The target is a polymerase beta nucleotidyltransferase domain-containing protein from Desulfobacteraceae.

Target sequence: MTEDKKMIENLKKIFHELQHYFIFVYLFGSLARKDHTESSDLDIAVYVEENIKQDYFDIKSELYLQLSRALKINRIDIVVMNQCQNLMLLNNIITHGQLIYEKDQSARIEYEQKISHNAIDFKHQRKRVMGV

Starting nanobody, numbered sequentially along the chain: QVQLVESGGGLVQSGDSLRLSCTASGRTISSFIMGWYRQAPGKRRELVADIPIVDNTNYADSVKGRFTISRDNTKDTVYLQMNSLKPEDTAVYYCNALRLLPSGEYWGKGTQVTVSS

Predicted complex (target, then binder):
């Protein structure tokens, strides 16, 4: 079993134990593309349950610690998709990322359609202003 | 709301083996980082080993190669196999259950391990 495959299996197990907090989770960046090196970051995007009373900063910080302890990795980037305003990043995540956890498929598909639509609109607006 | 009970401590001679057990009640341990800590007289409590919800175990340098932590989630039990015991391993050994999301931490009352020359 490859190190990348074992990492993904471990992530799935971790997020299964955390299912109360998250609706869906993507792996993105170099690990999702399977060109991971020993110095590669772990890049995780999460969509948090809407009714969780803990704020997103605390959830992100505690998730970081949980992943770092569980996986022995110190360079972990976590995107909380609920509050992220970088449309190009979000579009890249939903298009090229690997879905590793999903509790509610309808919610995920609705979110992906929203991001895809907004990303198309943003590209058109940028082209009008910048000519690219 | 999690209660941890250690067992398996005792008096042994240098070079002997012991196996510690820690059984949880109140909640399953599957979402916890389980660990063993020890405190020798006059010293601070120190981490001996821990095992996260995935099996990426961690050990103090002083016990690597001699001690093995393992868990059985079906029995809500974590184990510490201690081989090649030395007098410097003499301490009270404490079971710890740590969950980081949502945060929660629980300690056992400890079990004495005494290693004579």
């Amino acid at each position: 079993m490859t190190e990348d495959k074992k990492m993904i299996e471990n992530l799935k197990k971790i997020f299964h134990e955390l299912q109360h907090y998250f609706i869906f989770v993507y792996l993105f960046g170099s690990l999702a593309r399977k060109d991971h090196t020993e110095s590669s970051d772990l890049d995780i995007a999460v969509y948090v349950e809407e009714n969780i009373k803990q704020d997103y900063f605390d959830i992100k910080s505690e998730l970081y610690l949980q992943l770092s302890r569980a996986l022995k990795i110190n360079r972990i980037d976590i995107v909380v998709m609920n509050q992220c305003q970088n449309l190009m990043l979000l579009n890249n995540i939903i298009t090229h990322g690997q879905l590793i956890y999903e509790k509610d498929q309808s919610a995920r598909i609705e979110y992906e359609q929203k991001i895809s639509h907004n990303a198309i609109d943003f590209k058109h607006q940028r082209k009008r202003v910048m000519g690219v | 709301q999690v209660q941890l009970v250690e067992s398996g401590g005792g008096l042994v001679q240098s070079g002997d083996s012991l196996r510690l057990s820690c059984t949880a009640s109140g909640r399953t341990i599957s979402s916890f980082i389980m660990g063993w800590y020890r405190q020798a007289p006059g010293k601070r409590r120190e981490l001996v080993a821990d095992i996260p919800i995935v099996d990426n175990t961690n050990y103090a340098d002083s016990v690597k190669g001699r001690f093995t932590i393992s868990r059985d989630n079906t029995k809500d039990t974590v184990y510490l196999q201690m081989n090649s015991l030395k007098p410097e391993d003499t301490a009270v050994y404490y079971c710890n259950a740590l969950r980081l999301l949502p945060s929660g931490e629980y300690w056992g009352k400890g079990t004495q391990v005494t290693v004579s020359s």

Every structure and binding outcome here is a computer prediction, and none has been measured.

What happens when the nanobody takes P52K in CDR2 and P102V in CDR3? The result is a predicted loss against the starting design, which remains the template, the best design so far. P52 rests on the target's A70 and P102 on its Y21. The variant cannot be placed reliably, so its contacts are unknown. Proline restricts the backbone, and replacing these two may loosen both loops.

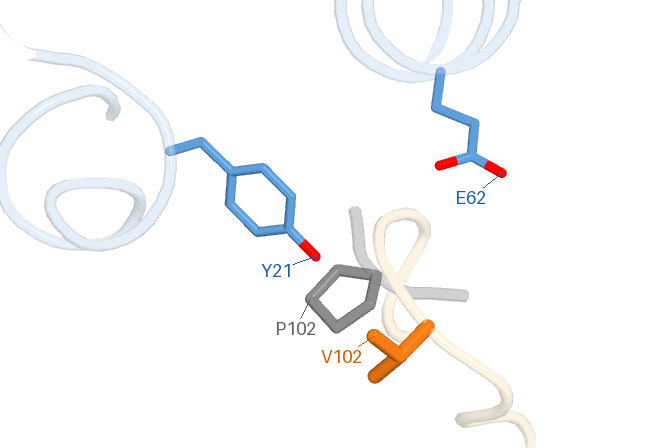
P102V overlaid on the template's pose near target Y21 and E62, with the old side chain gray, the new one orange and target residues blue. Each close-up shows one of several predicted models, with close polar atoms joined by dashes; the text counts only contacts that most of the models share.

How about I33T in CDR1, with P52D and N58D in CDR2? Predicted binding falls, and the template stays. I33 lies against the target's R69 and P52 against A70, while N58 only grazes R69 and K72. Aspartates might seem to suit those positive target residues, but no dependable pose emerges. Exchanging nonpolar contacts for polar groups may cost more than the charges offer.

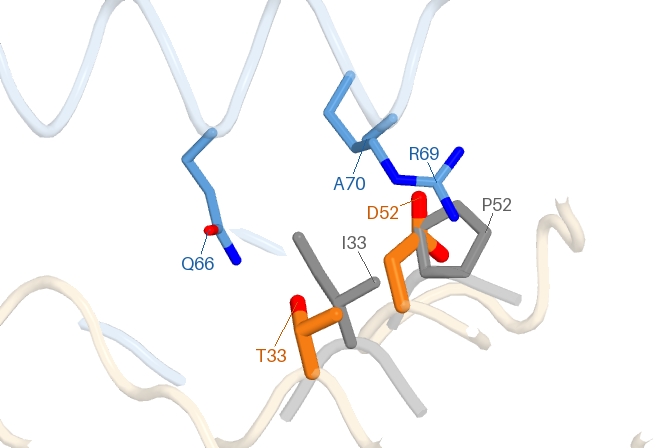
P52D and I33T beside target Q66, R69 and A70.

What does N56Y in CDR2 do alongside P102V? The pair brings a predicted loss and is set aside. N56 hydrogen-bonds to the backbone of the target's A70 and leans on K72, and a bulky tyrosine would struggle to copy that short polar reach. However, the variant's position is uncertain, and P102's contact with target Y21 is also at stake.

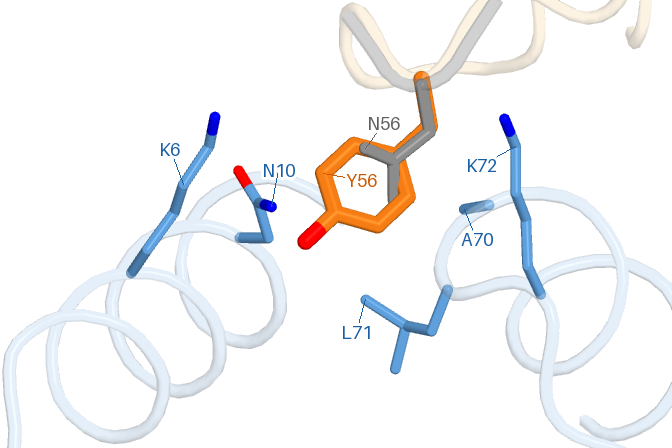
N56Y near target N10, A70, L71 and K72.

Suppose S31Y in CDR1 is combined with I53D and V54H in CDR2? Again the prediction is a loss. S31 hardly meets the target, but I53 lies against its E17, and V54 nestles among its helical residues N10, K13, I14 and A70. No convincing complex forms in the model. Plausibly, aspartate repels E17 and histidine fits poorly where the compact valine sits.

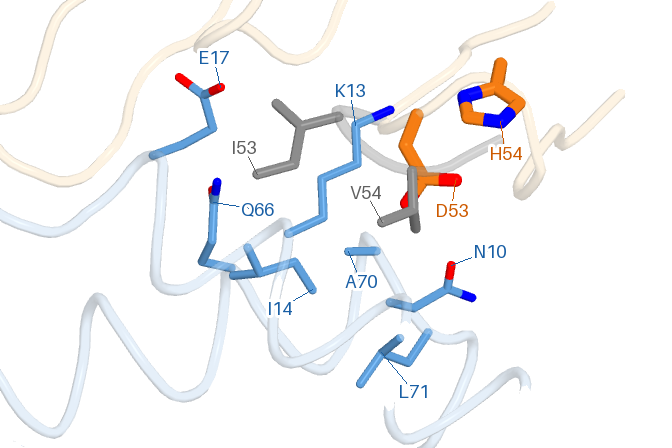
V54H and I53D superimposed on the template's pose, with target N10, K13, I14, E17 and A70.

Where do P52D and the CDR3 replacement L101Q lead? They lead to a predicted loss, leaving the template unchanged. L101 occupies a largely hydrophobic patch formed by the target's L18, Y21, F22, I59 and E62. Glutamine would bring a polar amide there, just as aspartate brings charge beside target A70. Either could explain why the model finds no clear binding position.

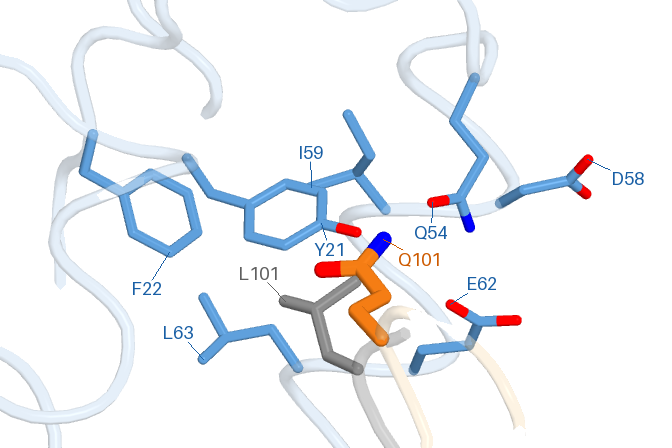
L101Q laid over the template's pose among target Y21, F22, I59 and E62.

And if P52D is paired with N56S? This variant also registers a predicted loss. Both original residues meet the target's A70, P52 by packing and N56 through a hydrogen bond to its backbone. Serine may be too short to keep that bond, though with the pose unresolved, the two effects cannot be separated.

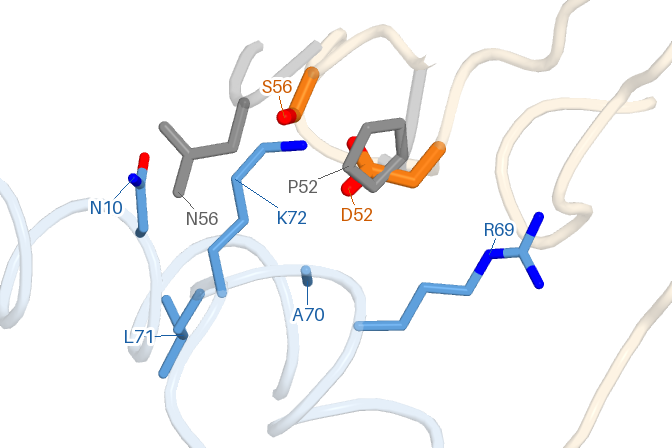
N56S and P52D near target R69, A70 and K72.

What comes of S31P, N58S and S103K, one in each CDR? Together they give a large predicted gain and become the template. S58 hydrogen-bonds to the target's K72, which N58 only brushed. K103 settles against target E62, where a positive side chain is a natural partner. P31 makes as little contact as S31 did, but may stiffen CDR1.

Unchanged nanobody residues also do more: N56 adds backbone-mediated hydrogen bonds with target L71 and K72, and the backbone of L100 bonds to target Q66. This suggests better seating overall, with no single replacement isolated as the cause.

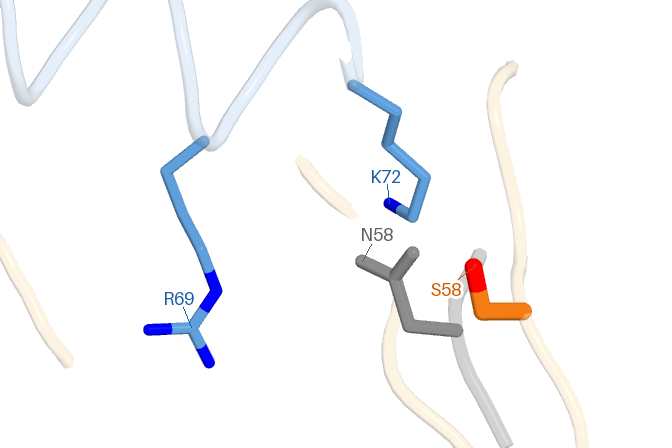
N58S beside target R69 and K72.

What follows from T57A in CDR2 and L100Y in CDR3? A predicted gain follows, and both replacements are carried forward. T57 has no steady contact in the template, whereas A57 makes a backbone hydrogen bond to the target's K72. Y100 keeps leucine's packing against target L65, Q66 and R69 and its backbone bond to Q66, while also reaching E62 and hydrogen-bonding to R69. A broad ring with a polar tip seems suited to this mixed helical surface, though A57 may share the credit.

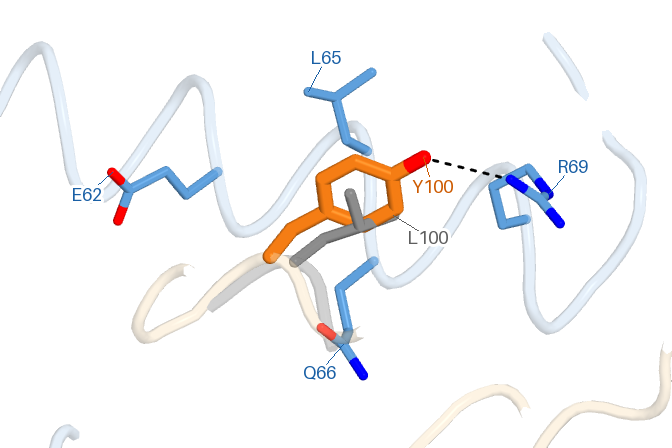
L100Y with target E62, L65, Q66 and R69.

How does the new template respond to P52V and Y100D? It suffers a large predicted loss, so neither is kept, and the model cannot settle on a pose. Aspartate lacks the ring that covers the target's L65 and would put negative charge near its E62. Valine stays nonpolar beside target A70 but gives up proline's hold on the backbone.

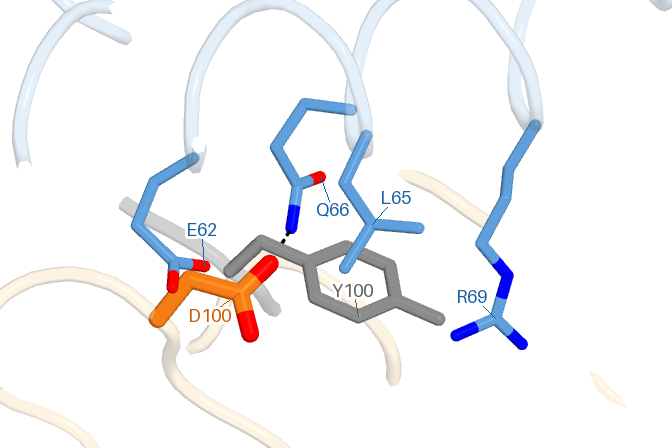
Y100D near target E62, L65, Q66 and R69.

What about N56D, Y100L and L101M together? The predicted loss is large, and no trustworthy structure results. Aspartate resembles N56 in shape but cannot donate a side-chain hydrogen bond to the backbone of the target's A70. Leucine lacks the hydroxyl available to Y100 for bonding with target R69, and methionine changes the shape offered to the Y21 and I59 patch. Modest changes may add up.

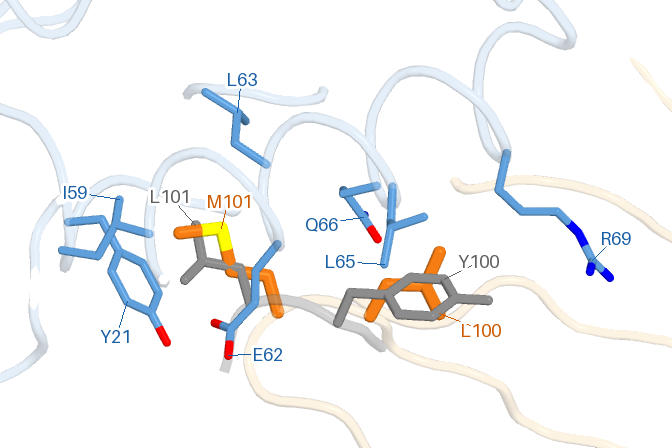
L101M and Y100L among target Y21, I59, E62, L65 and R69.

Now take P31S, N56S and Y100L: how do they fare? They produce a large predicted loss, and the template stands. This time the new contacts can be read. S31 lacks the backbone hydrogen bond that P31 makes to the target's Q66 in this template. S56 only skims target A70 and K72, losing asparagine's hydrogen bonds to both. L100 retains L65 and Q66 on the target but lets go of E62 and R69. The interface thins in all three loops, which probably accounts for the drop.

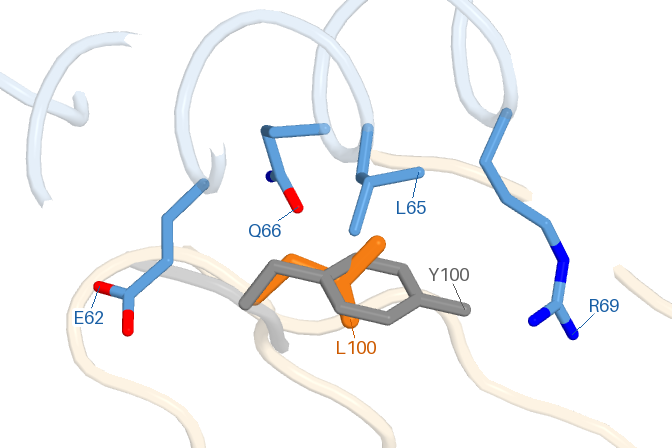
Y100L beside target E62, L65, Q66 and R69.

What is the effect of D50S in CDR2 with Y100R? The model returns a large predicted loss. D50 forms a salt bridge with the target's R69, which neutral serine cannot make, and arginine replaces another partner of R69, Y100. That may leave the target's positive charge poorly accommodated. Since the variant has no reliable placement, it says little about positive charge at position 100 alone.

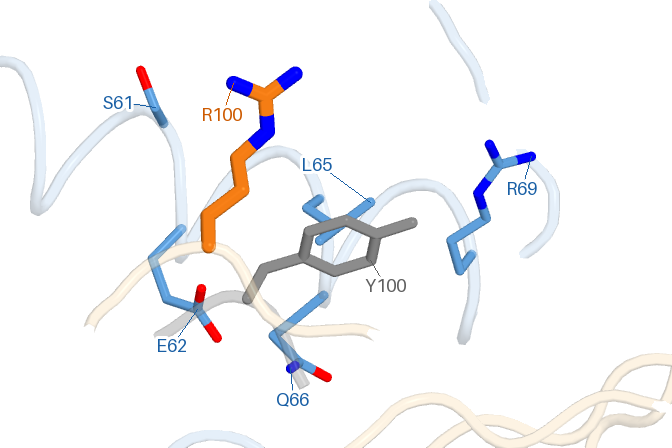
Y100R near target S61, E62, L65 and R69.

What happens with L98F and Y100K, both in CDR3? This pair earns a predicted gain and becomes the template. L98 scarcely reached the target's R69, while the larger F98 lies against L65. K100 gives up tyrosine's contacts with target Q66 and R69 and shifts along the helix, packing against S61, E62 and L65. It hydrogen-bonds to S61 and, through its backbone, to E62. Lysine's long carbon chain and positive tip plausibly suit this partly nonpolar, partly acidic stretch.

Elsewhere, I33 gains target L65 and Q66, and P52 gains R69. S58 loses its bond to target K72, and L101 leaves target F22 and L63. The benefit seems to come from the rearrangement as a whole.

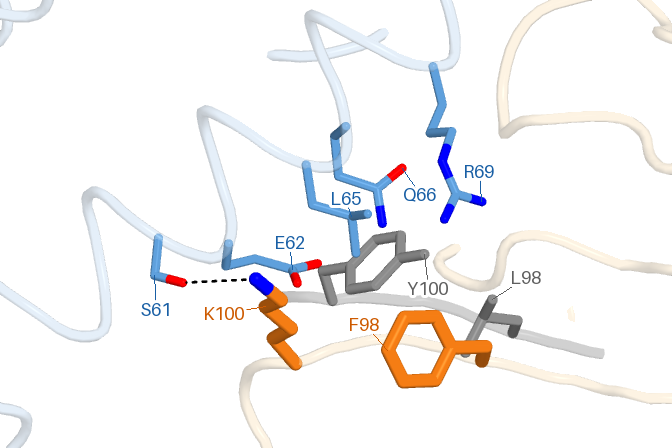
Y100K and L98F with target S61, E62, L65, Q66 and R69.

How do P52D and K100L perform here? They incur a large predicted loss and are dropped, with no credible pose to inspect. Leucine has no polar tip for the target's S61, and aspartate removes the proline ring that now touches both R69 and A70. Every variant containing P52D has lost ground in the predictions, although each carries other replacements too.

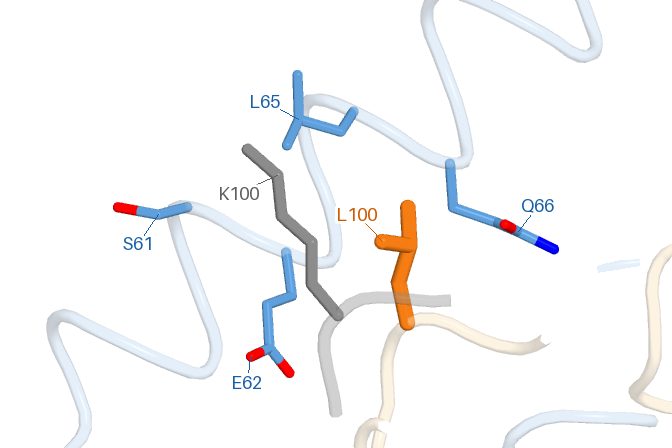
K100L near target S61, E62, L65 and Q66.

What if arginine goes in twice, as N56R and L101R? Predicted binding drops sharply, and the template holds. N56 hydrogen-bonds to the target's A70 and K72, where arginine would face a like charge. L101 now packs among target Y21, Q54, D58, I59 and E62, with backbone bonds to Y21 and E62. The variant's placement is uncertain, but the nearby acids may not repay the cost of putting charge against Y21 and I59.

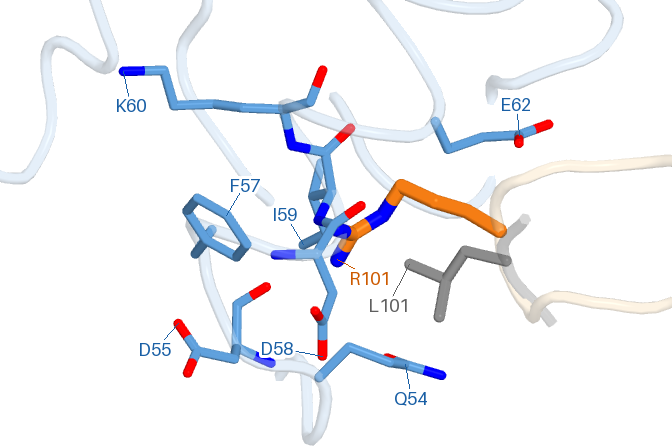
L101R overlaid on the template's pose near target Q54, D58, I59 and E62.

Where does P31K with S58G leave the design? It shows a large predicted loss, without a well-defined complex. P31 bonds through its backbone to the target's Q66, while S58 now has only a glancing contact with K72. Those contacts hardly explain so steep a fall. One possibility is that removing proline and adding glycine makes the loops too flexible.

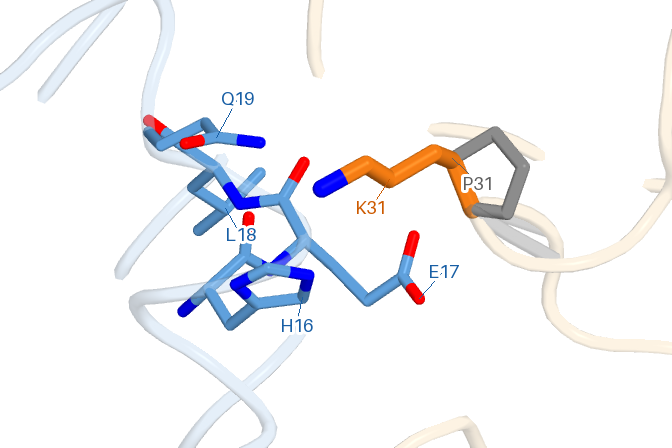
P31K superimposed on the template's pose beside target H16, E17, L18 and Q19.

What do S30T in CDR1, V54S and L101W bring? They bring a large predicted loss, and none is retained. Threonine could in principle preserve the hydrogen bond from S30 to the target's E17. Serine, though, offers little of valine's nonpolar surface to target I14 and A70, and tryptophan may be too bulky beside Y21 and I59. These remain inferences, as the model cannot position the variant with confidence.

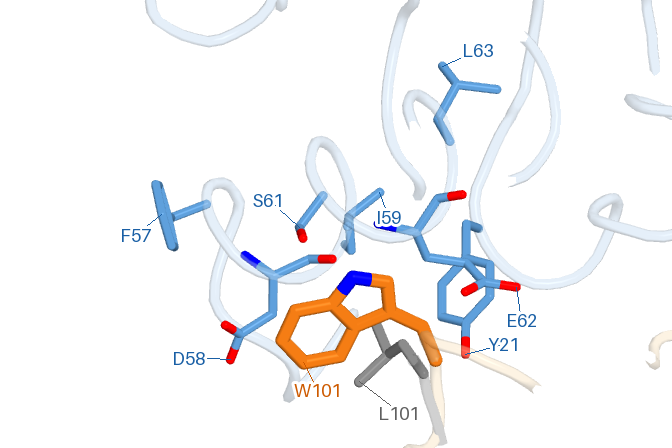
L101W laid over the template's pose among target Y21, D58, I59 and E62.

And how do K100Y and L101F work out? The outcome is a large predicted loss, so the template is unchanged. Y100 touches only the target's L65 and Q66, without lysine's bonds to S61 and E62. F101 reaches target L18 and L63 and keeps Y21, I59 and E62, but loses Q54, D58 and leucine's backbone bonds. S58 regains its bond to target K72, while P31 loses its bond to Q66 and I33 slips off L65 and Q66. Tyrosine belonged to an earlier gain, so its value probably depends on its neighbors, here F98 and F101.

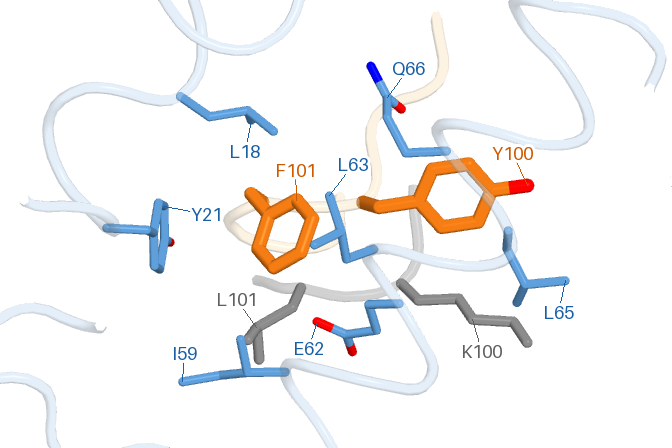
L101F and K100Y with target L18, Y21, I59, E62, L65 and Q66.

The best design overall carries S31P, T57A, N58S, L98F, L100K and S103K. It shows a large predicted gain over the start, and its interface is modelled with confidence.

Its sequence is: QVQLVESGGGLVQSGDSLRLSCTASGRTISPFIMGWYRQAPGKRRELVADIPIVDNASYADSVKGRFTISRDNTKDTVYLQMNSLKPEDTAVYYCNAFRKLPKGEYWGKGTQVTVSS

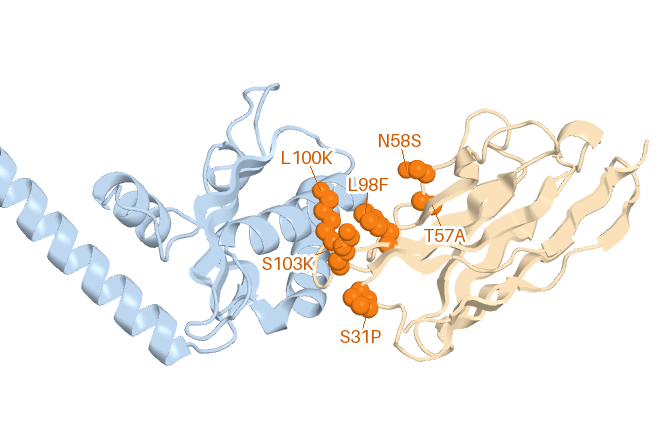
The whole final complex, with the target pale blue, the nanobody pale orange and the side chains that differ from the start as orange spheres.

So what does this target want from a binder? The predictions favor nonpolar side chains laid across its helices: I33 and F98 on target L65, P52 on R69 and A70, I53 and V54 around I14, and a leucine at 101 against Y21 and I59. They favor well-placed hydrogen bonds too, from the nanobody's S30 to target E17, from N56 to A70 and K72, and from the backbones of P31 and A57 to Q66 and K72. Position 100 does best with a long side chain ending in a polar group, specifically lysine reaching target S61 when F98 accompanies it.

The predictions disfavor variants that remove the prolines at 31, 52 or 102, replace N56 or D50, put polar groups at 53 or 54, or exchange L101 for something polar, bulkier or differently shaped. Because replacements always came in groups, these preferences are firmer for combinations than for any one residue.